Side-chain changes in a minibinder against a DUF433 domain-containing protein

The surface that the binder covers on its target, a DUF433 domain-containing protein from Planctomycetia, has three main parts: an arginine-rich stretch of loops and strands, a loop bearing tyrosine, proline and histidine, and the hydrophobic face of a helix. The binder, 82 residues long, meets this surface mostly through the first and third of its three helices.

Target sequence: MSHTIATHIEIRPNREGKERPYIDGTRVRVQDVAMLSELQGRTPDQIVEAYPHLTLAQVHAALSYYFDHRAEIQKDLHEDQELADLVRKARGPGALERSLNSNDRSDDVVSSG

Starting design: SAREKYAERPKGKLQEAKDVLAEAKELGVDTPEFESRVAEAEGFIEGEDSEESYEEAFDILKDLHRAMLKAMLPVAQRLAAQ

Modelled complex:
């Protein structure tokens, strides 16, 4: 009987009790890694430079999980933006728009999760 | 360094959360729980200079941002309908 090799990914609840895929032993979500790779074009080596406590095996496991669940995770990655768009449409531009458009933000390409 | 990069992201996210919180207050949203969570995240950023603390702060702030927008939406829509 064959068995599956462990994947470094754990499904566990966030602080609001909603289950999310995390890199096991950390508070880094699969979607955090996916954001760096898909939206910023970073290589696994560059991701490890940003998260020096992660191994390449963990980063590759997160990306593997992401591609198996890509549509679902991409929807989650954009959930805050979709919600912000609805608020903006109902109210008009405000502090939220200034926060999203500010050039004074750190060079942080993960602006929502 | 990774530490510098790690701290920058949660600090930026914290400022974004404070800006959204101010918007929620202007709309009349009940915000004491949000204020408490901002303070918790800020405590992790200003406390131990460790990747775990920065990870915790960022994780709190991602969920908080969504929670605030969810609370703001029905209020903003109701005001727009007046």

All structures and binding effects described here are computed rather than measured, and may be mistaken. Each variant is made from the best design so far and compared with it. Changed residues always belong to the binder, and the residues they touch to the target.

1. R9M, K13V and E23I make three positions in helix 1 hydrophobic. Arg9 hydrogen-bonds to the target's Tyr51, Glu23 forms a salt bridge with Arg91, and Lys13 has no steady partner. The changes are expected to weaken the complex greatly. The variant cannot be placed reliably on the target, perhaps because neither methionine nor isoleucine can reproduce the polar link it replaces.

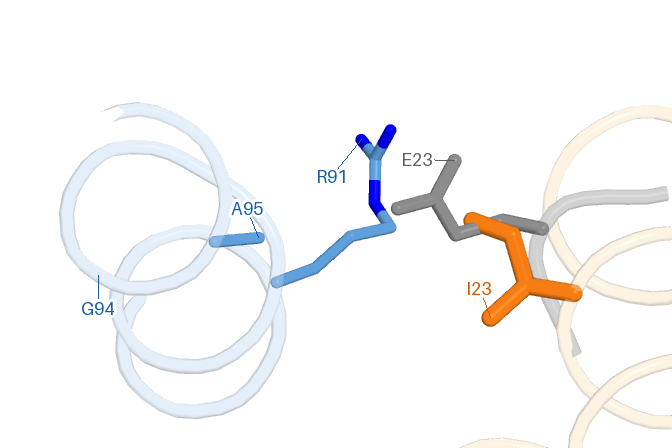
E23I beside the target's Arg91 and Ala95, with the old side chain gray, the new one orange and target residues blue. Dashes in these pictures mark polar contacts in a single prediction; only those that persist from model to model count as bonds in the text.

2. D19L, R66N and L73H alter helices 1 and 3. Asp19 grazes the target's Ala95, Arg66 pairs with Glu79 and Asp80, and Leu73 rests against Leu83, Leu86 and Val87. The set is predicted to be highly detrimental to binding. No dependable arrangement emerges; asparagine cannot keep the salt bridges, and histidine is probably too polar for the hydrophobic patch.

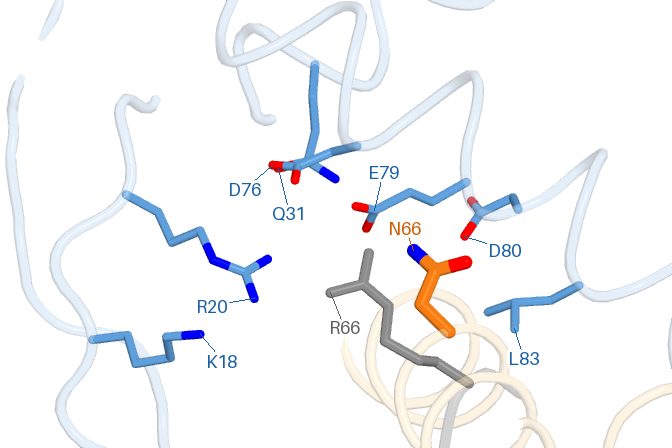
R66N among the target's Lys18, Arg20, Asp76, Glu79 and Asp80.

3. E23V, K70Q and A80G replace the glutamate paired with the target's Arg91, a lysine lying against Leu83 and an alanine just reaching Ala90. In the prediction, they appear to compromise binding severely. The new contacts are uncertain, but valine forfeits a salt bridge and glycine may loosen the end of helix 3.

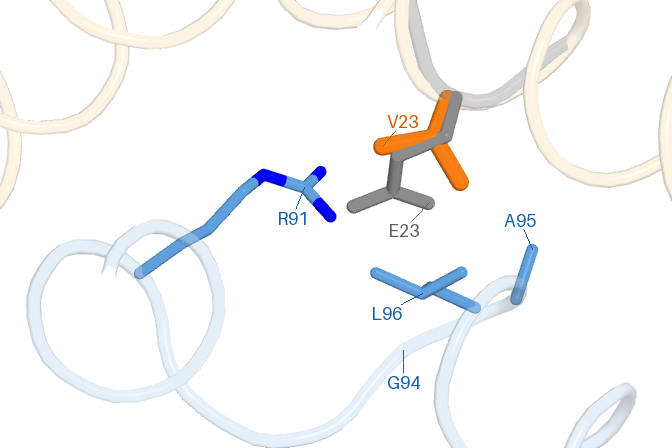
E23V, laid onto the earlier design's pose, near the target's Arg91, Ala95 and Leu96.

4. E51K, D59K and D63E change three acids in helix 3. Glu51 contacts the target's Pro52 and His53, Asp59 bonds to Tyr22, Arg27 and Arg29, and Asp63 to Asn14 and Arg29. The predicted direction of binding is steeply downward, and the binder finds no clear placement. A lysine at position 59 would face two arginines, so repulsion is a plausible cause, although the other changes may contribute.

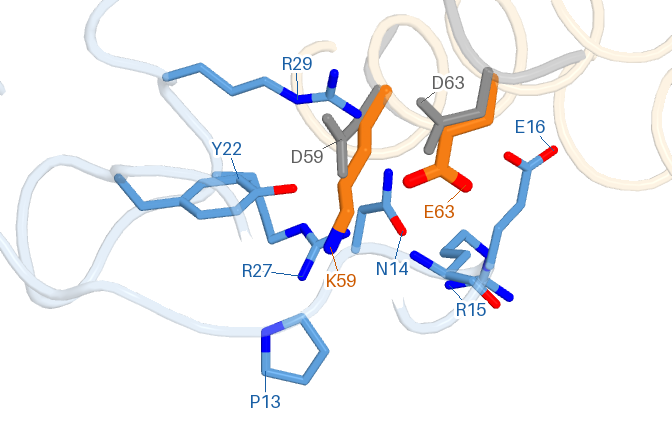
D59K and D63E, laid onto the earlier design's pose, with the target's Asn14, Tyr22, Arg27 and Arg29.

5. A2D, R9F and L73N affect opposite ends of the interface. Ala2 touches the target's Pro52, Arg9 bonds to Tyr51, and Leu73 covers Leu83, Leu86 and Val87. Computed binding goes down. The geometry is unresolved, though a small polar amide is probably a poor substitute for leucine against aliphatic side chains.

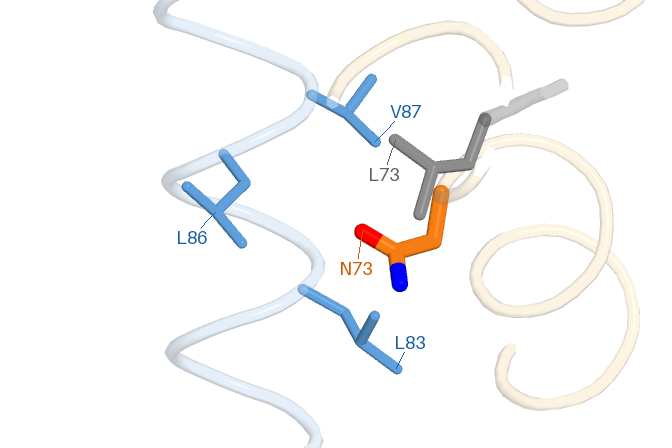
L73N facing the target's Leu83, Leu86 and Val87.

6. R37A, K62T and D63L each neutralize a charge. Arg37 pairs with the target's Glu16, Lys62 with Asp32, and Asp63 with Arg29 while also hydrogen-bonding to Asn14. A much weaker complex is expected, and its structure is left in doubt. The loss of several complementary charges at once, with leucine introduced into polar surroundings, may be responsible.

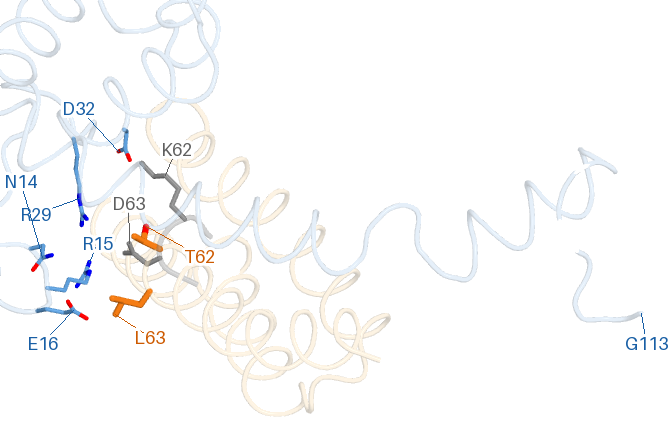
D63L and K62T near the target's Asn14, Arg29 and Asp32.

7. E8L, E16Y and L73F introduce a leucine and two aromatic rings. The binder's Glu8 has no regular partner, its Glu16 pairs with the target's Arg105, and Leu73 sits on the hydrophobic helix. The combination is predicted to be detrimental to binding. No trustworthy contacts can be read; phenylalanine preserves hydrophobicity, so its shape or the lost salt bridge may matter.

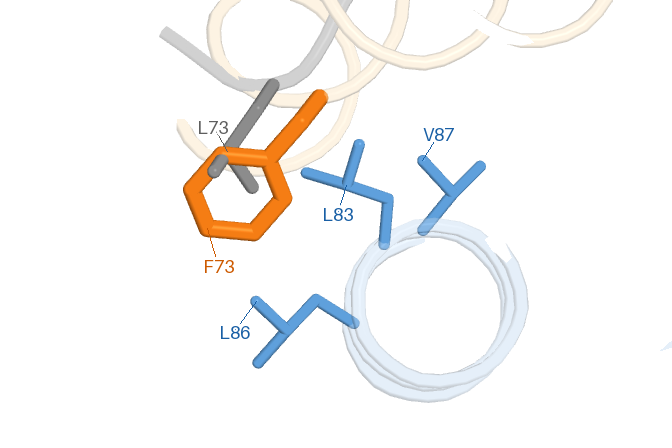
L73F with the target's Leu83, Leu86 and Val87.

8. K13I, L27A and H65M involve Leu27, which leans on the target's Arg91, and two residues without lasting target contacts. They appear to compromise modelled binding heavily, leaving no settled binding mode. Alanine offers Arg91 less surface, but the contacts alone do not explain so large an effect.

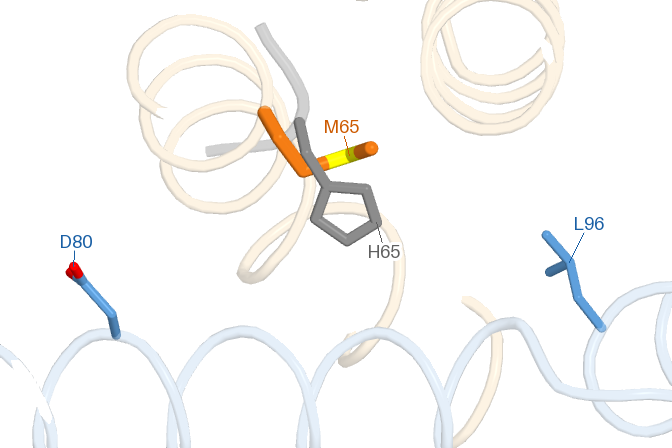
H65M with the target's Asp80 and Leu96.

9. R3K, K5A and R37E alter three basic residues. Arg3 makes no steady contact, Lys5 lies near the target's like-charged Arg42, and Arg37 pairs with the target's Glu16. The predicted direction of binding is upward, and all three changes are carried forward. None of the new residues holds a target contact. Elsewhere, the binder's Asp63 gains a hydrogen bond to the Arg15 backbone and its Arg66 pairs with the target's Glu16, while its Glu56 loses a bridge to Arg15. Relief of repulsion near Arg42 is one possible reason for the gain.

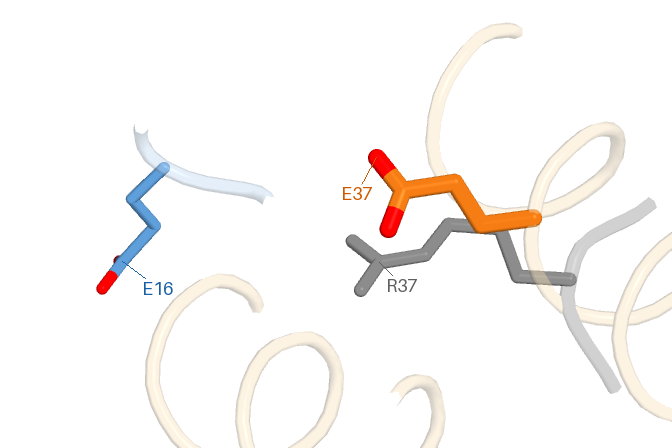
R37E and the target's Glu16.

10. Y6F, R9Q and L69T modify packing residues. Tyr6 lies against the target's Tyr51, Pro52 and His53, Arg9 against Tyr51, and Leu69 against Leu83, Ala84 and Val87. Predicted binding goes down sharply. Phe6 retains the loop contacts and adds Ala50, but Gln9 only brushes the loop, Thr69 no longer reaches Val87, and the binder's Leu73 loses Leu83. Thinner packing at both sites seems a likelier cause than the missing tyrosine hydroxyl.

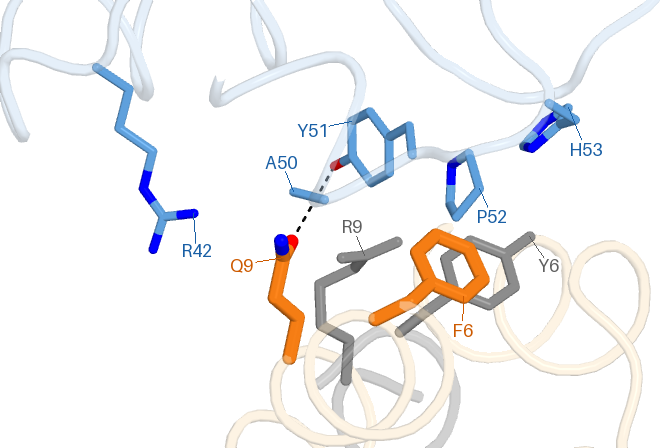
Y6F and R9Q beside the target's Ala50, Tyr51, Pro52 and His53.

11. I60L, K70R and A81S all fall in helix 3. Ile60 touches the target's Arg15, Lys70 touches Leu83, and Ala81 has no stable partner. The changes are expected to strengthen the complex and are kept. Leu60 and Arg70 preserve the earlier packing, and Arg70 adds a salt bridge to the target's Glu16. Arginine's longer reach may account for the benefit, though its effect is not isolated.

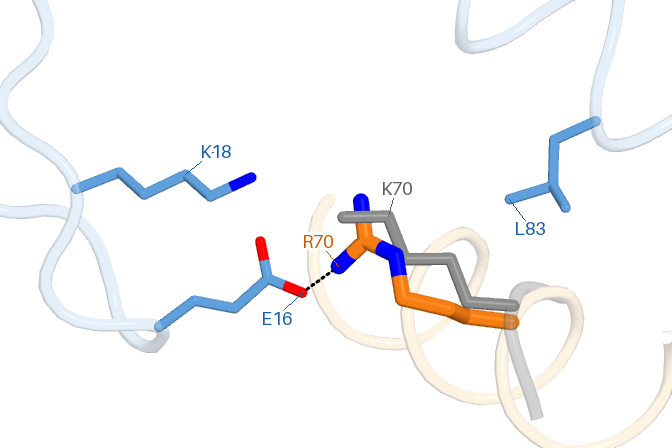
K70R with the target's Glu16, Lys18 and Leu83.

12. K3M, L73H and A76G replace a lysine with no steady contact, the leucine on the target's Leu83, Leu86 and Val87, and an alanine skimming Ala90 and Arg91. Relative to the best design so far, they are predicted to be very detrimental. The complex cannot be modelled with confidence; histidine probably suits the nonpolar patch poorly, and glycine may destabilize the helix one turn away.

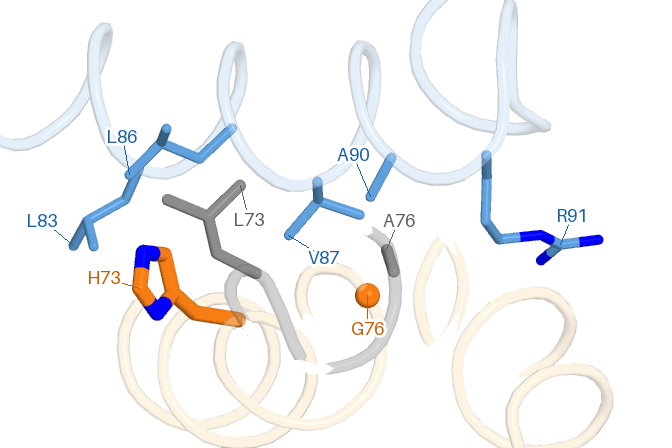
L73H and A76G opposite the target's Leu83, Leu86, Val87, Ala90 and Arg91.

13. E23K, E40R and E51S replace three glutamates. Glu23 now only grazes the target's Arg91, Glu40 pairs with Arg15, and Glu51 rests on Pro52 and His53. Computed binding appears to suffer greatly. Lys23 brings a like charge near Arg91, Arg40 has no steady partner, and Ser51 keeps only His53. The binder's Glu37 takes up Arg15, but its Tyr6 loses His53 and its Asp63 loses the hydrogen bond to Asn14. Added positive charge probably clashes with these basic parts of the target.

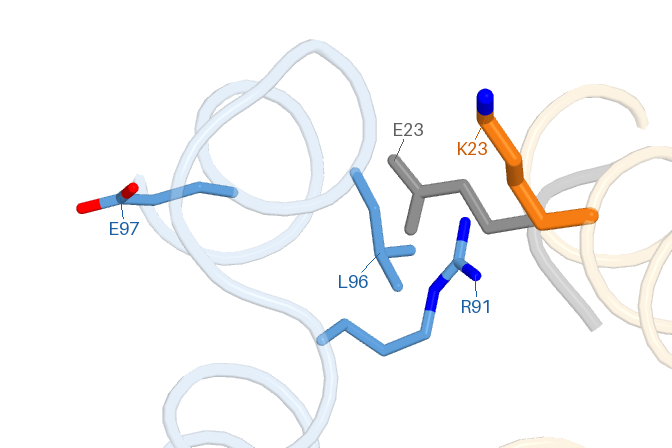
E23K near the target's Arg91, Leu96 and Glu97.

14. Y6K, E26W and E40I change the tyrosine on the target's Tyr51–His53 loop, a glutamate lightly touching Leu96 and the glutamate paired with Arg15. The predicted trend in binding is downward. None of the replacements makes a lasting contact, which suggests that ring packing and a salt bridge are given up without compensation.

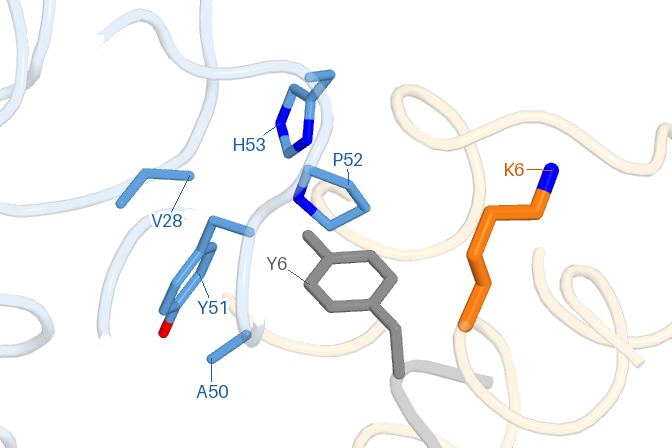
Y6K beside the target's Tyr51, Pro52 and His53.

15. E4K, K13R and E37R act on residues with no steady target contact, the last restoring the starting arginine. Predicted binding goes up, and this variant becomes the best design so far. The binder shifts: Lys4 brushes the target's Glu49 and Ala50, Tyr6 forms a backbone hydrogen bond with Ala50, and Arg9 bonds to the Asp32 backbone and lies against Leu36. This closer fit of helix 1 may outweigh Arg37's proximity to the target's Arg15 and the loss of the recently gained bonds to the target's Arg15 and Glu16.

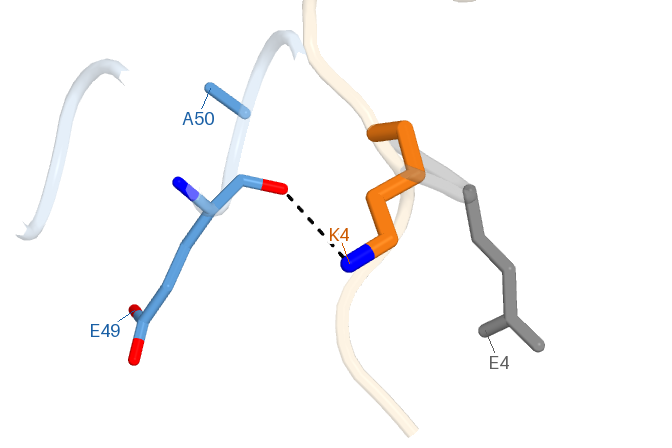
E4K near the target's Glu49 and Ala50, with the old binder laid onto the new pose.

16. E40R, E55R and R70K reverse two charges and restore a lysine. Glu40 pairs with the target's Arg15, Glu55 hydrogen-bonds to His53 and the Arg27 backbone while touching Val28, and Arg70 rests on Leu83. The complex is expected to weaken greatly. No reliable orientation is found, plausibly because both new arginines would confront arginines of the target.

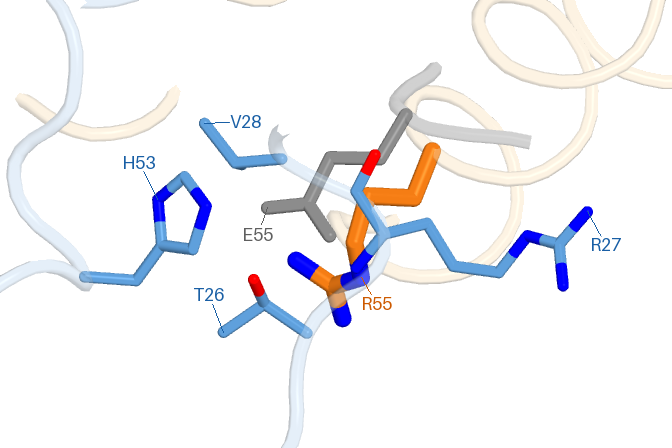
E55R, laid onto the earlier design's pose, with the target's Arg27, Val28 and His53.

17. E16Q, E55Q and Q77F turn two acids into amides and add a ring. The binder's Glu16 touches the target's Arg105, Glu55 links Arg27 and His53, and Gln77 just reaches Ala90. The set is predicted to be detrimental to binding. Gln16 bonds to Ser102, Phe77 settles on Ala90, and Gln55 keeps its Arg27 bond but exchanges His53 for Asp32. The binder's Tyr6, Glu56 and Leu69 also lose His53, Arg15 and Val87, respectively, so the new contacts apparently fail to repay those displaced.

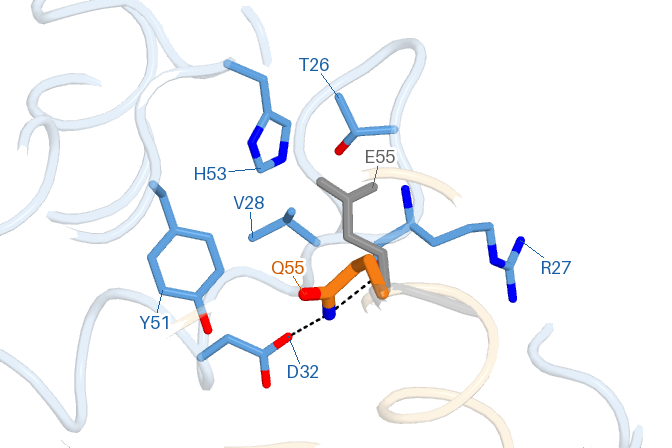
E55Q among the target's Arg27, Val28, Asp32 and His53.

18. E40L, R70P and A80P replace the glutamate paired with the target's Arg15, the arginine on Leu83 and an alanine at the edge of Ala90. They appear to compromise predicted binding severely, and the binder's position is undetermined. Proline lacks the backbone hydrogen a helix needs, so distortion of helix 3 may compound the lost salt bridge.

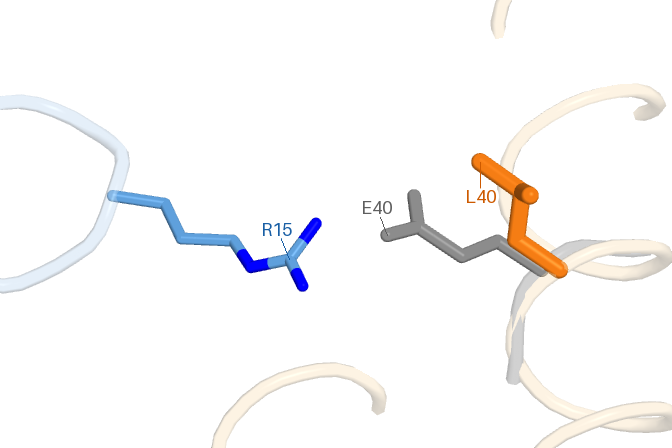
E40L, laid onto the earlier design's pose, beside the target's Arg15.

The best design overall is variant 15, which is predicted to bind far better than the starting design and has a confidently modelled interface. It carries R3K, E4K, K5A, K13R, I60L, K70R and A81S, with position 37 returned to arginine.

Final design: SAKKAYAERPKGRLQEAKDVLAEAKELGVDTPEFESRVAEAEGFIEGEDSEESYEEAFDLLKDLHRAMLRAMLPVAQRLASQ

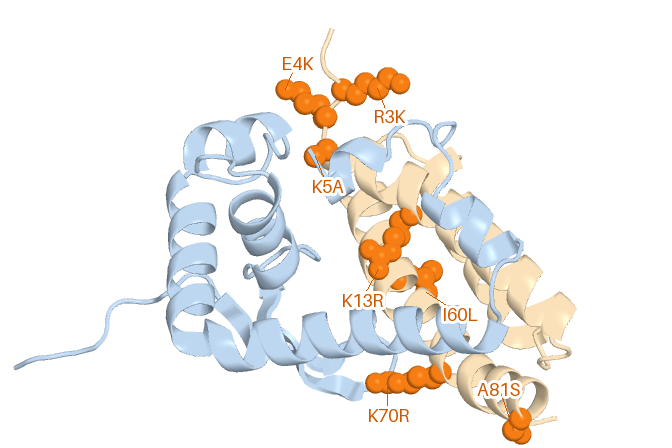
The final complex, with the target pale blue, the binder pale orange and side chains that differ from the start as orange spheres.

The predictions favor a binder that meets the target's Arg15, Arg27 and Arg29 with acids: Glu40, Glu56, Asp59 and Asp63, together with Glu55 hydrogen-bonded between Arg27 and His53. Around these, the binder's Lys62 and Arg66 pair with target aspartates, and its Glu23 and Glu26 with Arg91. The target's hydrophobic helix appears to suit aliphatic side chains, especially the binder's Leu69 and Leu73, while the region around the Tyr51–His53 loop suits an aromatic ring at binder position 6 and arginine at position 9.

Because the changes come in groups, these preferences remain inferences. Predicted gains accompany peripheral or conservative substitutions, such as alanine at position 5, leucine at 60 and arginine at 70. The predictions argue against removing or reversing the acids that pair with target arginines, placing polar or aromatic residues at position 73, shortening Leu69, and introducing glycine or proline into helix 3.